A binder for this site has to grip a surface on which greasy and charged side chains lie close together. The target, a DUF2188 domain-containing protein from Methylocella silvestris, presents a helix bearing leucines, a glutamate and a histidine, with a strand alongside and arginines nearby. Covering the hydrocarbon means accommodating those polar groups too. Every structure and outcome described here was computed, and none was tested experimentally.

The target sequence: MPLYTFEVFDGEGAISRCVRNLPNRKAALRYAELLKVELAHRPGVEITVLNAEGAVVAQIERASPRAPRDAPRPDG

The starting binder, a nanobody: QVQLQESGGGLVQAGGSLRLSCAGSGRPLSDYVVAWFRQAPGKEREFVSSILRIDNLEVYRDSVKGRFTIARDNAANAVYLQMNSLKPEDTAVYYCAAYDVRSGRLYWGQGTQVTVSS

Predicted complex (target, then binder):
């Protein structure tokens, strides 16, 4: 199974890198979309998908901020 | 509804360490992305670290990478932030937040003060 690298970055601070064995590029893009959903608590996150040779095969960006809406916060 | 209670803050000398805890109740924290944010006086709240549901992937603000470690303990229904090599710039109120990816809602704790003196 090929290796894919997922570099998670926002413009104000680099944040994470992970590596997964996935069967193909389509599976890697699906994994990157799952990461995007889980990172929606942070606007401006960019995910770069790299193949085993280090070539970029996809970039997934938030084109405009749709920041998650907060529940009303109790003062306390 | 998930409820969050932070603890472990305090006063510490520069170079010291603290361990923050975020205890969850009402729902298991394993159902959420759990994050730490901080807010210094006169500044906007900023992201510090999160631990994802997917593969427990750890995410860090660059300025804390290598000094802070986030960890999830599902048996204790808790998330921890180990803070090492603390600097005065880390002084802030630290907030735990649980992010429900399905609804897009954030649920916040009440915060714990961290003060790092030089």
């Amino acid at each position: 199974m090929p290796l894919y690298t997922f570099e998670v970055f926002d413009g104000e601070g680099a944040i994470s890198r992970c590596v997964r064995n996935l069967p193909n590029r389509k599976a890697a893009l699906r994994y990157a979309e799952l990461l995007k959903v889980e990172l929606a608590h942070r606007p401006g996150v960019e995910i770069t998908v790299l193949n085993a040779e280090g070539a970029v095969v996809a970039q997934i960006e938030r084109a405009s901020p749709r920041a998650p809406r907060d529940a009303p916060r109790p003062d306390g | 509804q998930v409820q969050l209670q932070e603890s472990g803050g305090g006063l510490v000398q520069a170079g010291g360490s603290l361990r923050l805890s975020c205890a969850g109740s009402g729902r298991p924290l394993s159902d959420y992305v759990v994050a730490w944010f901080r807010q210094a006086p006169g500044k906007e709240r900023e992201f510090v670290s999160s631990i994802l549901r997917i593969d427990n992937l750890e995410v860090y603000r660059d300025s804390v990478k290598g000094r802070f470690t986030i960890a999830r303990d599902n048996a204790a229904n808790a998330v921890y932030l180990q803070m090492n090599s603390l600097k005065p710039e880390d002084t802030a109120v630290y907030y735990c937040a649980a992010y429900d990816v399905r609804s897009g809602r954030l649920y916040w704790g009440q915060g714990t003060q961290v003060t790092v003196s030089s």

Residues are numbered sequentially along each chain, without an antibody numbering scheme. In the starting model, the binder's CDR2 loop spanned the target's helix and strand, while CDR1 and CDR3 also touched the helix. Each variant was built on the running best and compared with it.

Per the model, R53F moved binding sharply downward. The binder's Arg53, in CDR2, had made a backbone hydrogen bond to target Glu38, and with phenylalanine no reliable pose emerged. Phenylalanine offers the same backbone, so that bond alone does not explain the drop; losing a positive charge near the glutamate may have mattered.

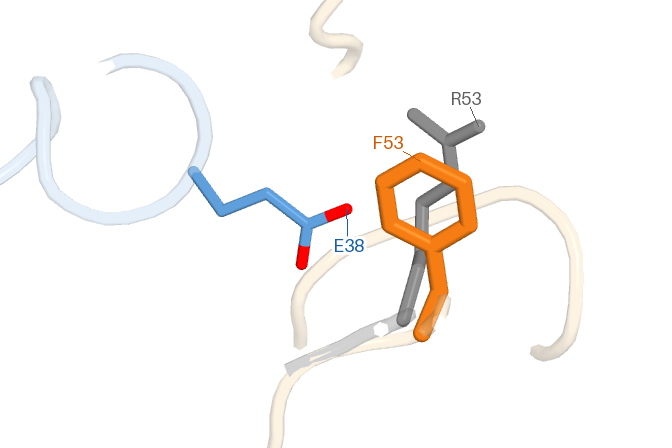
R53F beside target Glu38, overlaid on the earlier pose, with the old side chain gray, the new one orange and target residues blue. In every panel, a dashed line is a polar contact in that particular model; the discussion ignores those that don't recur across predictions.

V59L/L106F would probably improve binding, and this variant became the running best. In CDR2, Val59 had touched target Ile15, whereas the longer leucine reached Ser16 and Leu39. In CDR3, Leu106 had only grazed target His41, Arg69 and Asp70, whereas phenylalanine rested against His41. The binder's Arg53 also gained a salt bridge to target Glu38. Larger hydrophobic groups may have filled the interface better, though neither change can be credited alone.

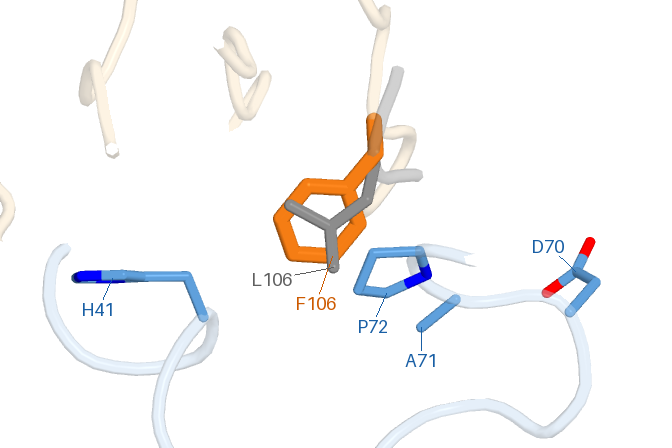
L106F with target His41, Asp70, Ala71 and Pro72.

The L57K variant performed worse than the running best in the prediction. Leu57 of CDR2 had lain against Ser16 and Cys18 on the target's strand, but lysine merely brushed Cys18. A flexible, charged side chain seems a poor way to cover this patch.

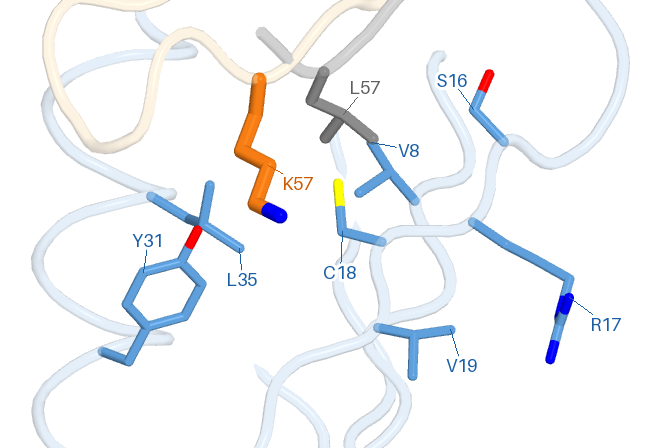
L57K among target residues including Ser16, Cys18 and Leu35.

The calculations indicated that R53D/E58D strongly disfavored complex formation. No dependable pose remained. Aspartate at binder position 53 replaced the salt-bridge partner of target Glu38 with a like charge, a plausible source of repulsion. The binder's Glu58 had bonded to target Ser16 through backbone, and the effect of shortening it was not separated out.

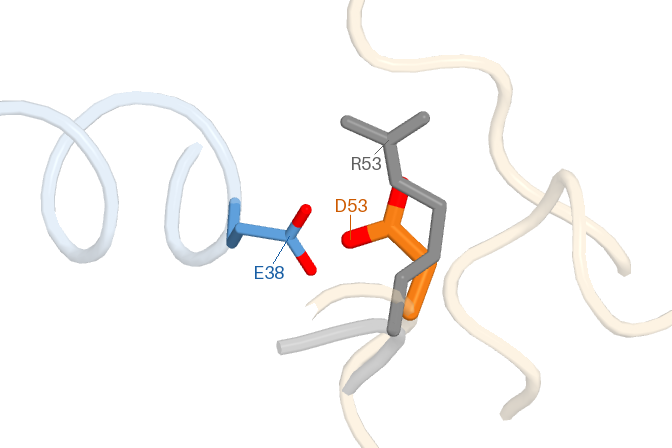
R53D near target Glu38, overlaid on the earlier pose.

With R53H/L59D in place, the modelled target was engaged far worse than by the running best. The binder could not be placed with confidence. Histidine is shorter than arginine and mostly neutral, making it an unlikely stand-in opposite target Glu38. Aspartate put a charge where the binder's Leu59 had met target Ser16 and Leu39. Either could have been costly.

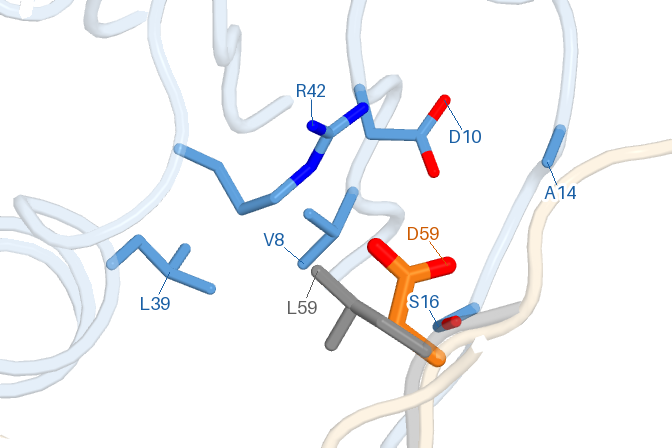
L59D overlaid on the earlier pose, with target residues including Ser16, Leu39 and Arg42.

After V33S/R53Y, the binder was predicted to bind more loosely. Val33 of CDR1 had nestled against target Glu38 and His41, and serine offers less surface for that job. Tyrosine removed the charge at binder position 53. The pose was too uncertain to show what either new residue did.

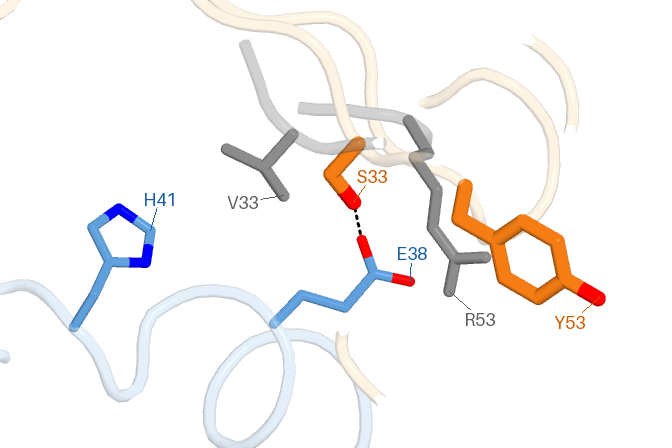
V33S/R53Y with target Glu38 and His41.

V101I moved modelled binding neither up nor down. Val101 of CDR3 had touched target Val37, and isoleucine added Glu38. Elsewhere, the binder's Arg53 lost its salt bridge and its Arg45 left target Pro72. The extra carbon fitted but brought no net benefit, so valine stayed.

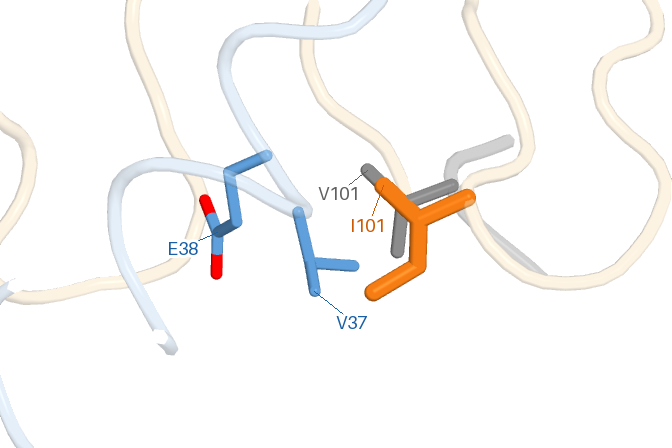
V101I with target Val37 and Glu38.

Y99M would probably leave binding about the same. Tyr99 of CDR3 had sat against target Ala40 and His41; methionine kept both and reached Glu38, amid small gains and losses elsewhere. An aromatic ring was apparently dispensable here given another sizeable nonpolar side chain. Tyrosine remained in the running best.

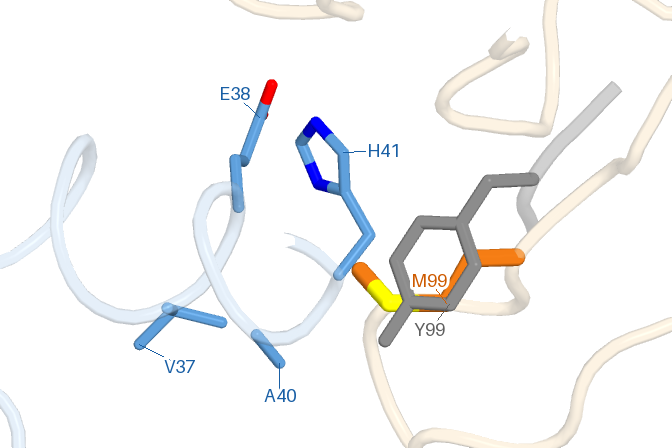
Y99M with target Val37, Glu38, Ala40 and His41.

The D55K/V101I variant was computed to perform worse than the running best. Asp55 of CDR2 had formed a salt bridge with target Arg20 and a hydrogen bond with Tyr31. Lysine lost both and brought a positive charge close to that arginine. The binder's Ile101 still touched target Val37, and since V101I alone had been neutral, the charge reversal was the likely cause.

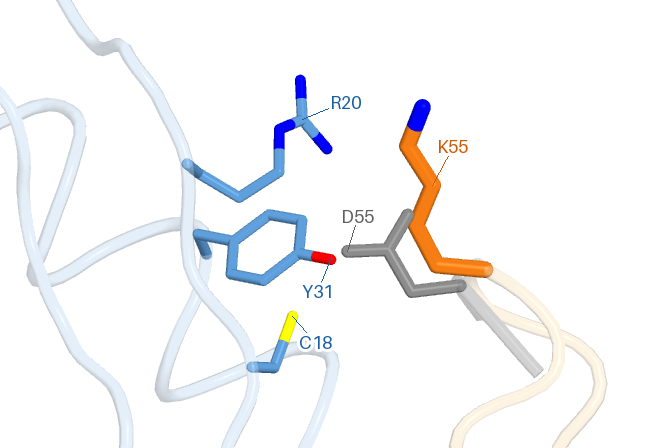
D55K with target Cys18, Arg20 and Tyr31.

According to the calculations, I54G/L57R heavily disfavored the complex. No trustworthy pose was found. Ile54 of CDR2 had fitted against Tyr31, Leu34, Leu35 and Glu38 on the target's helix, and glycine removed that side chain entirely. Arginine put a charge at binder position 57, where lysine had already fared poorly. Both changes gave up hydrophobic surface, in unknown shares of the loss.

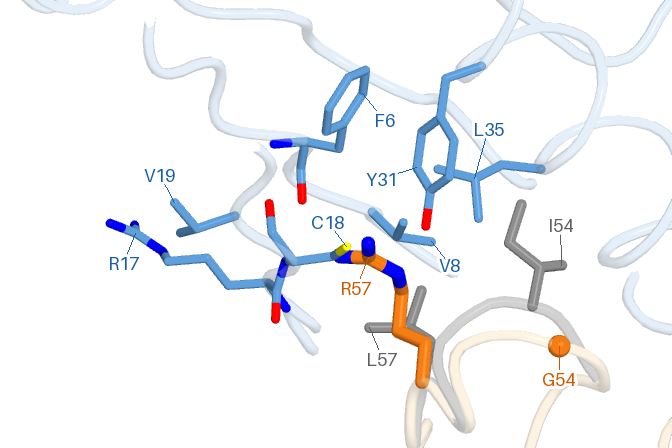
I54G/L57R overlaid on the earlier pose, with target residues including Cys18, Tyr31 and Leu35.

With E58Q/Y99W, predicted engagement of the target was far better, and both changes were carried forward. The binder's Gln58 kept the backbone bond to target Ser16 while shedding a negative charge. Its Trp99 covered target Glu38 as well as Ala40 and His41, and its Leu59 shifted from target Leu39 toward Ala14 and Ile15. The broad indole may suit this stretch of helix, but methionine had reached the same residues without benefit, and the glutamine could have contributed too.

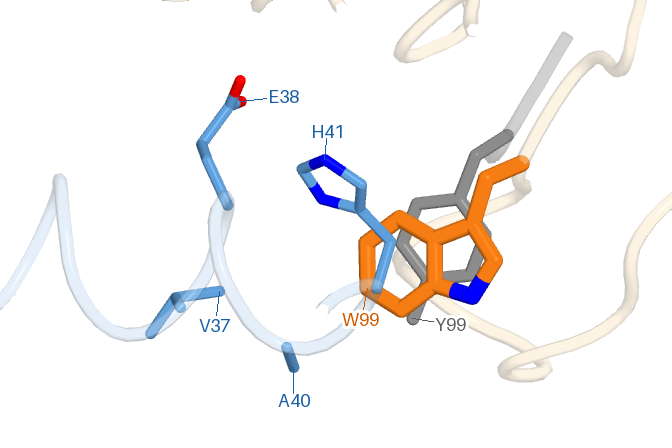
Y99W with target Val37, Glu38, Ala40 and His41.

After R53Y/D55E, the binder was expected to bind much more loosely. Its position on the target became uncertain. Tyrosine could not reproduce Arg53's salt bridge to target Glu38. Glutamate kept the charge of the binder's Asp55 but added length, perhaps misaligning it with target Arg20 and Tyr31, though that change was never tried alone.

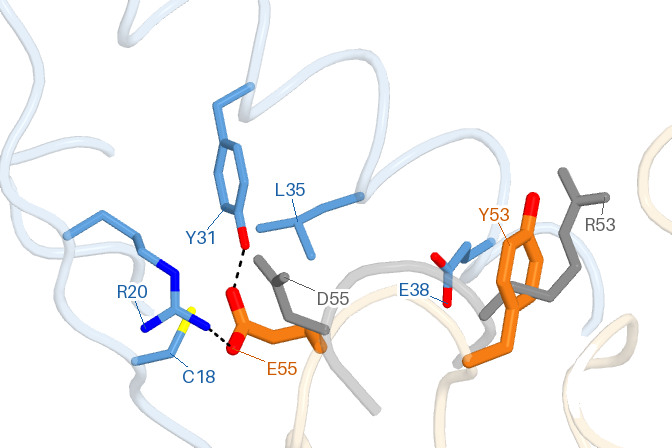
R53Y/D55E with target residues including Arg20, Tyr31 and Glu38.

In the model, R53N/L59Y sent binding steeply downward. The binder's Asn53 kept the backbone bond to target Glu38 but lost the side-chain contact and salt bridge. Its Tyr59 met target Val8, Ser16 and Leu39, giving up Ala14, Ile15 and Arg42. Backbone bonds from binder Gln58 and Tyr60 to the target's strand also vanished, suggesting that the bulky ring pried the chains apart, although the lost arginine could share the blame.

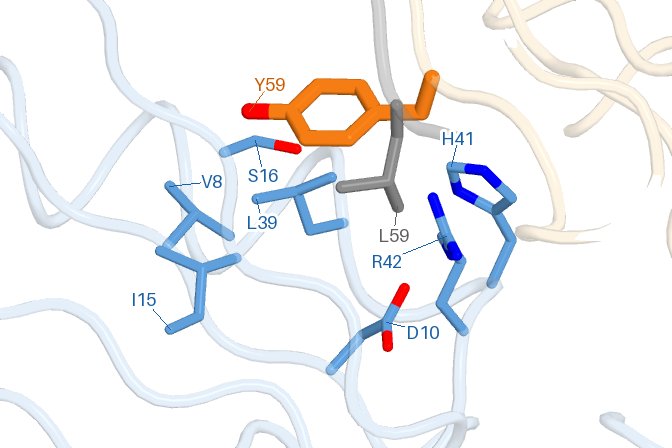
L59Y with target residues including Val8, Ile15, Ser16 and Leu39.

S50D/D55Q would probably compromise binding severely. In CDR2, Asp50 preserved serine's hydrogen bond to target His41 and gained a salt bridge with Arg42. Gln55 managed only a hydrogen bond to target Arg20, losing the salt bridge and the bond to Tyr31. The binder's Ile54 also lost its backbone bond to target Glu38. The new ion pair evidently did not compensate, and burying an aspartate may have carried its own cost.

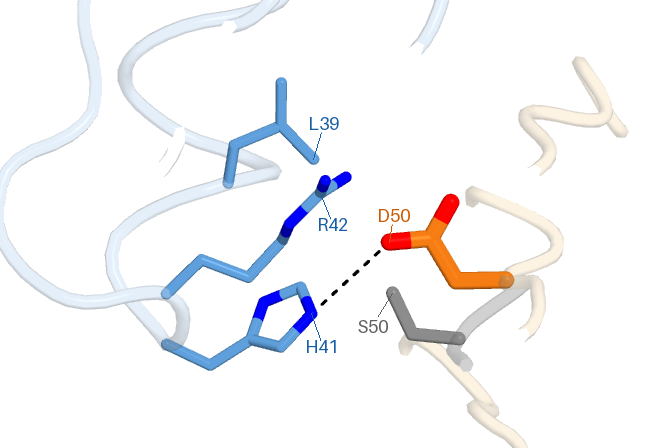
S50D with target Leu39, His41 and Arg42.

The L57V variant outperformed the running best in the prediction and took its place. Leu57 had by then been touching only Cys18 on the target. Valine kept that contact and added target Leu35, which the binder's Ile54 gave up. A compact, beta-branched side chain may sit more comfortably between the target's strand and helix, while staying nonpolar as lysine and arginine did not.

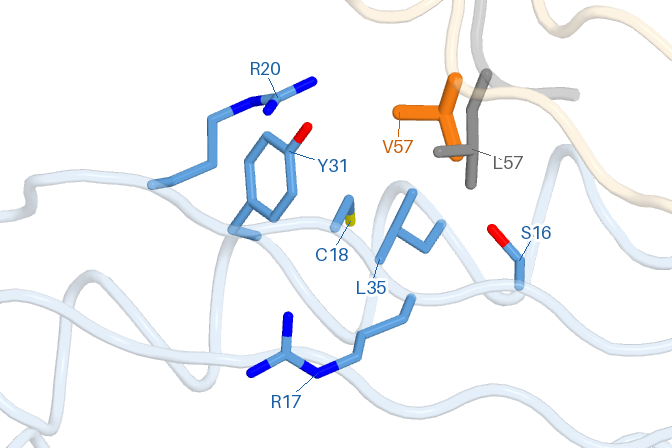
L57V with target residues including Cys18, Tyr31 and Leu35.

The calculations showed V33T/W99K to be strongly unfavorable for the complex. No convincing pose survived. The binder's Val33 and Trp99 had both leaned on target Glu38 and His41, with Trp99 also covering Ala40. Threonine added a hydroxyl and lysine replaced a broad ring with a charged chain, so losing nonpolar cover of the helix is a reasonable explanation for the pair.

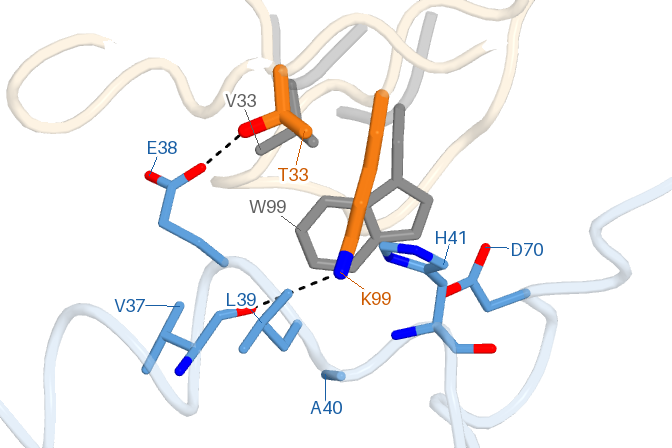
V33T/W99K with target residues including Glu38, Ala40 and His41.

With D55Y, the target was predicted to be engaged far worse. Tyrosine still touched target Arg20 and Tyr31, but made neither the salt bridge nor the hydrogen bond, and the binder's Ile54 lost its backbone bond to target Glu38. Simple contact was apparently no substitute for a well-placed carboxylate.

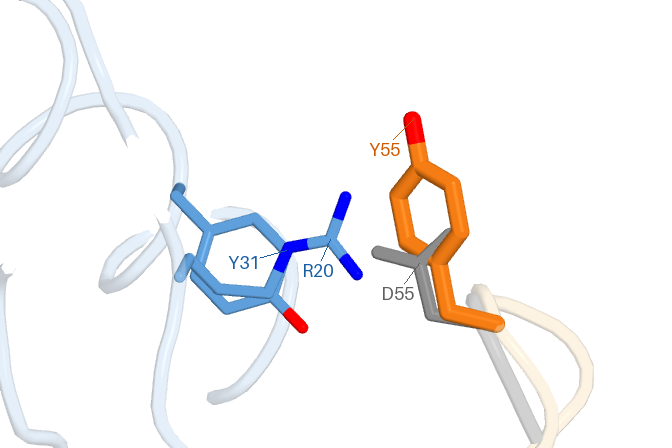
D55Y with target Arg20 and Tyr31.

The best design overall carried L57V/E58Q/V59L/Y99W/L106F. It was predicted to bind far better than the start, with a confidently modelled interface.

Its sequence: QVQLQESGGGLVQAGGSLRLSCAGSGRPLSDYVVAWFRQAPGKEREFVSSILRIDNVQLYRDSVKGRFTIARDNAANAVYLQMNSLKPEDTAVYYCAAWDVRSGRFYWGQGTQVTVSS

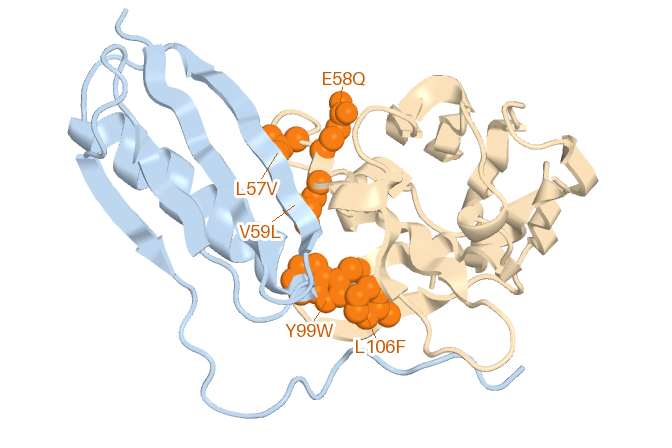
The whole final complex, with the target pale blue, the binder pale orange and side chains that differ from the start as orange spheres.

The predictions favor a binder whose CDR2 carries two opposite charges: Arg53 facing target Glu38, and Asp55 facing target Arg20 and Tyr31. Every variant that replaced either one fared worse, even when the replacement was glutamate at 55, although most also carried a second change. Between them, the binder's Ile54 supplies hydrophobic contact with the target's helix.

Along the target's strand, the models favor a compact nonpolar valine at binder position 57, with Gln58 and Leu59 following and the backbone hydrogen bonds to target Ile15 and Ser16 intact. Around target Glu38, Ala40 and His41, they favor Val33, a small hydrogen-bonding Ser50 and a broad Trp99. Gln58, Leu59, Trp99 and Phe106 all arrived in pairs, so their individual worth is unresolved, while position 101 accepted valine or isoleucine. The predictions argue against charge at 57 and, less directly, against charge or a bulky ring at 59, polar replacements at 33 and 99, and removing the side chain at 54.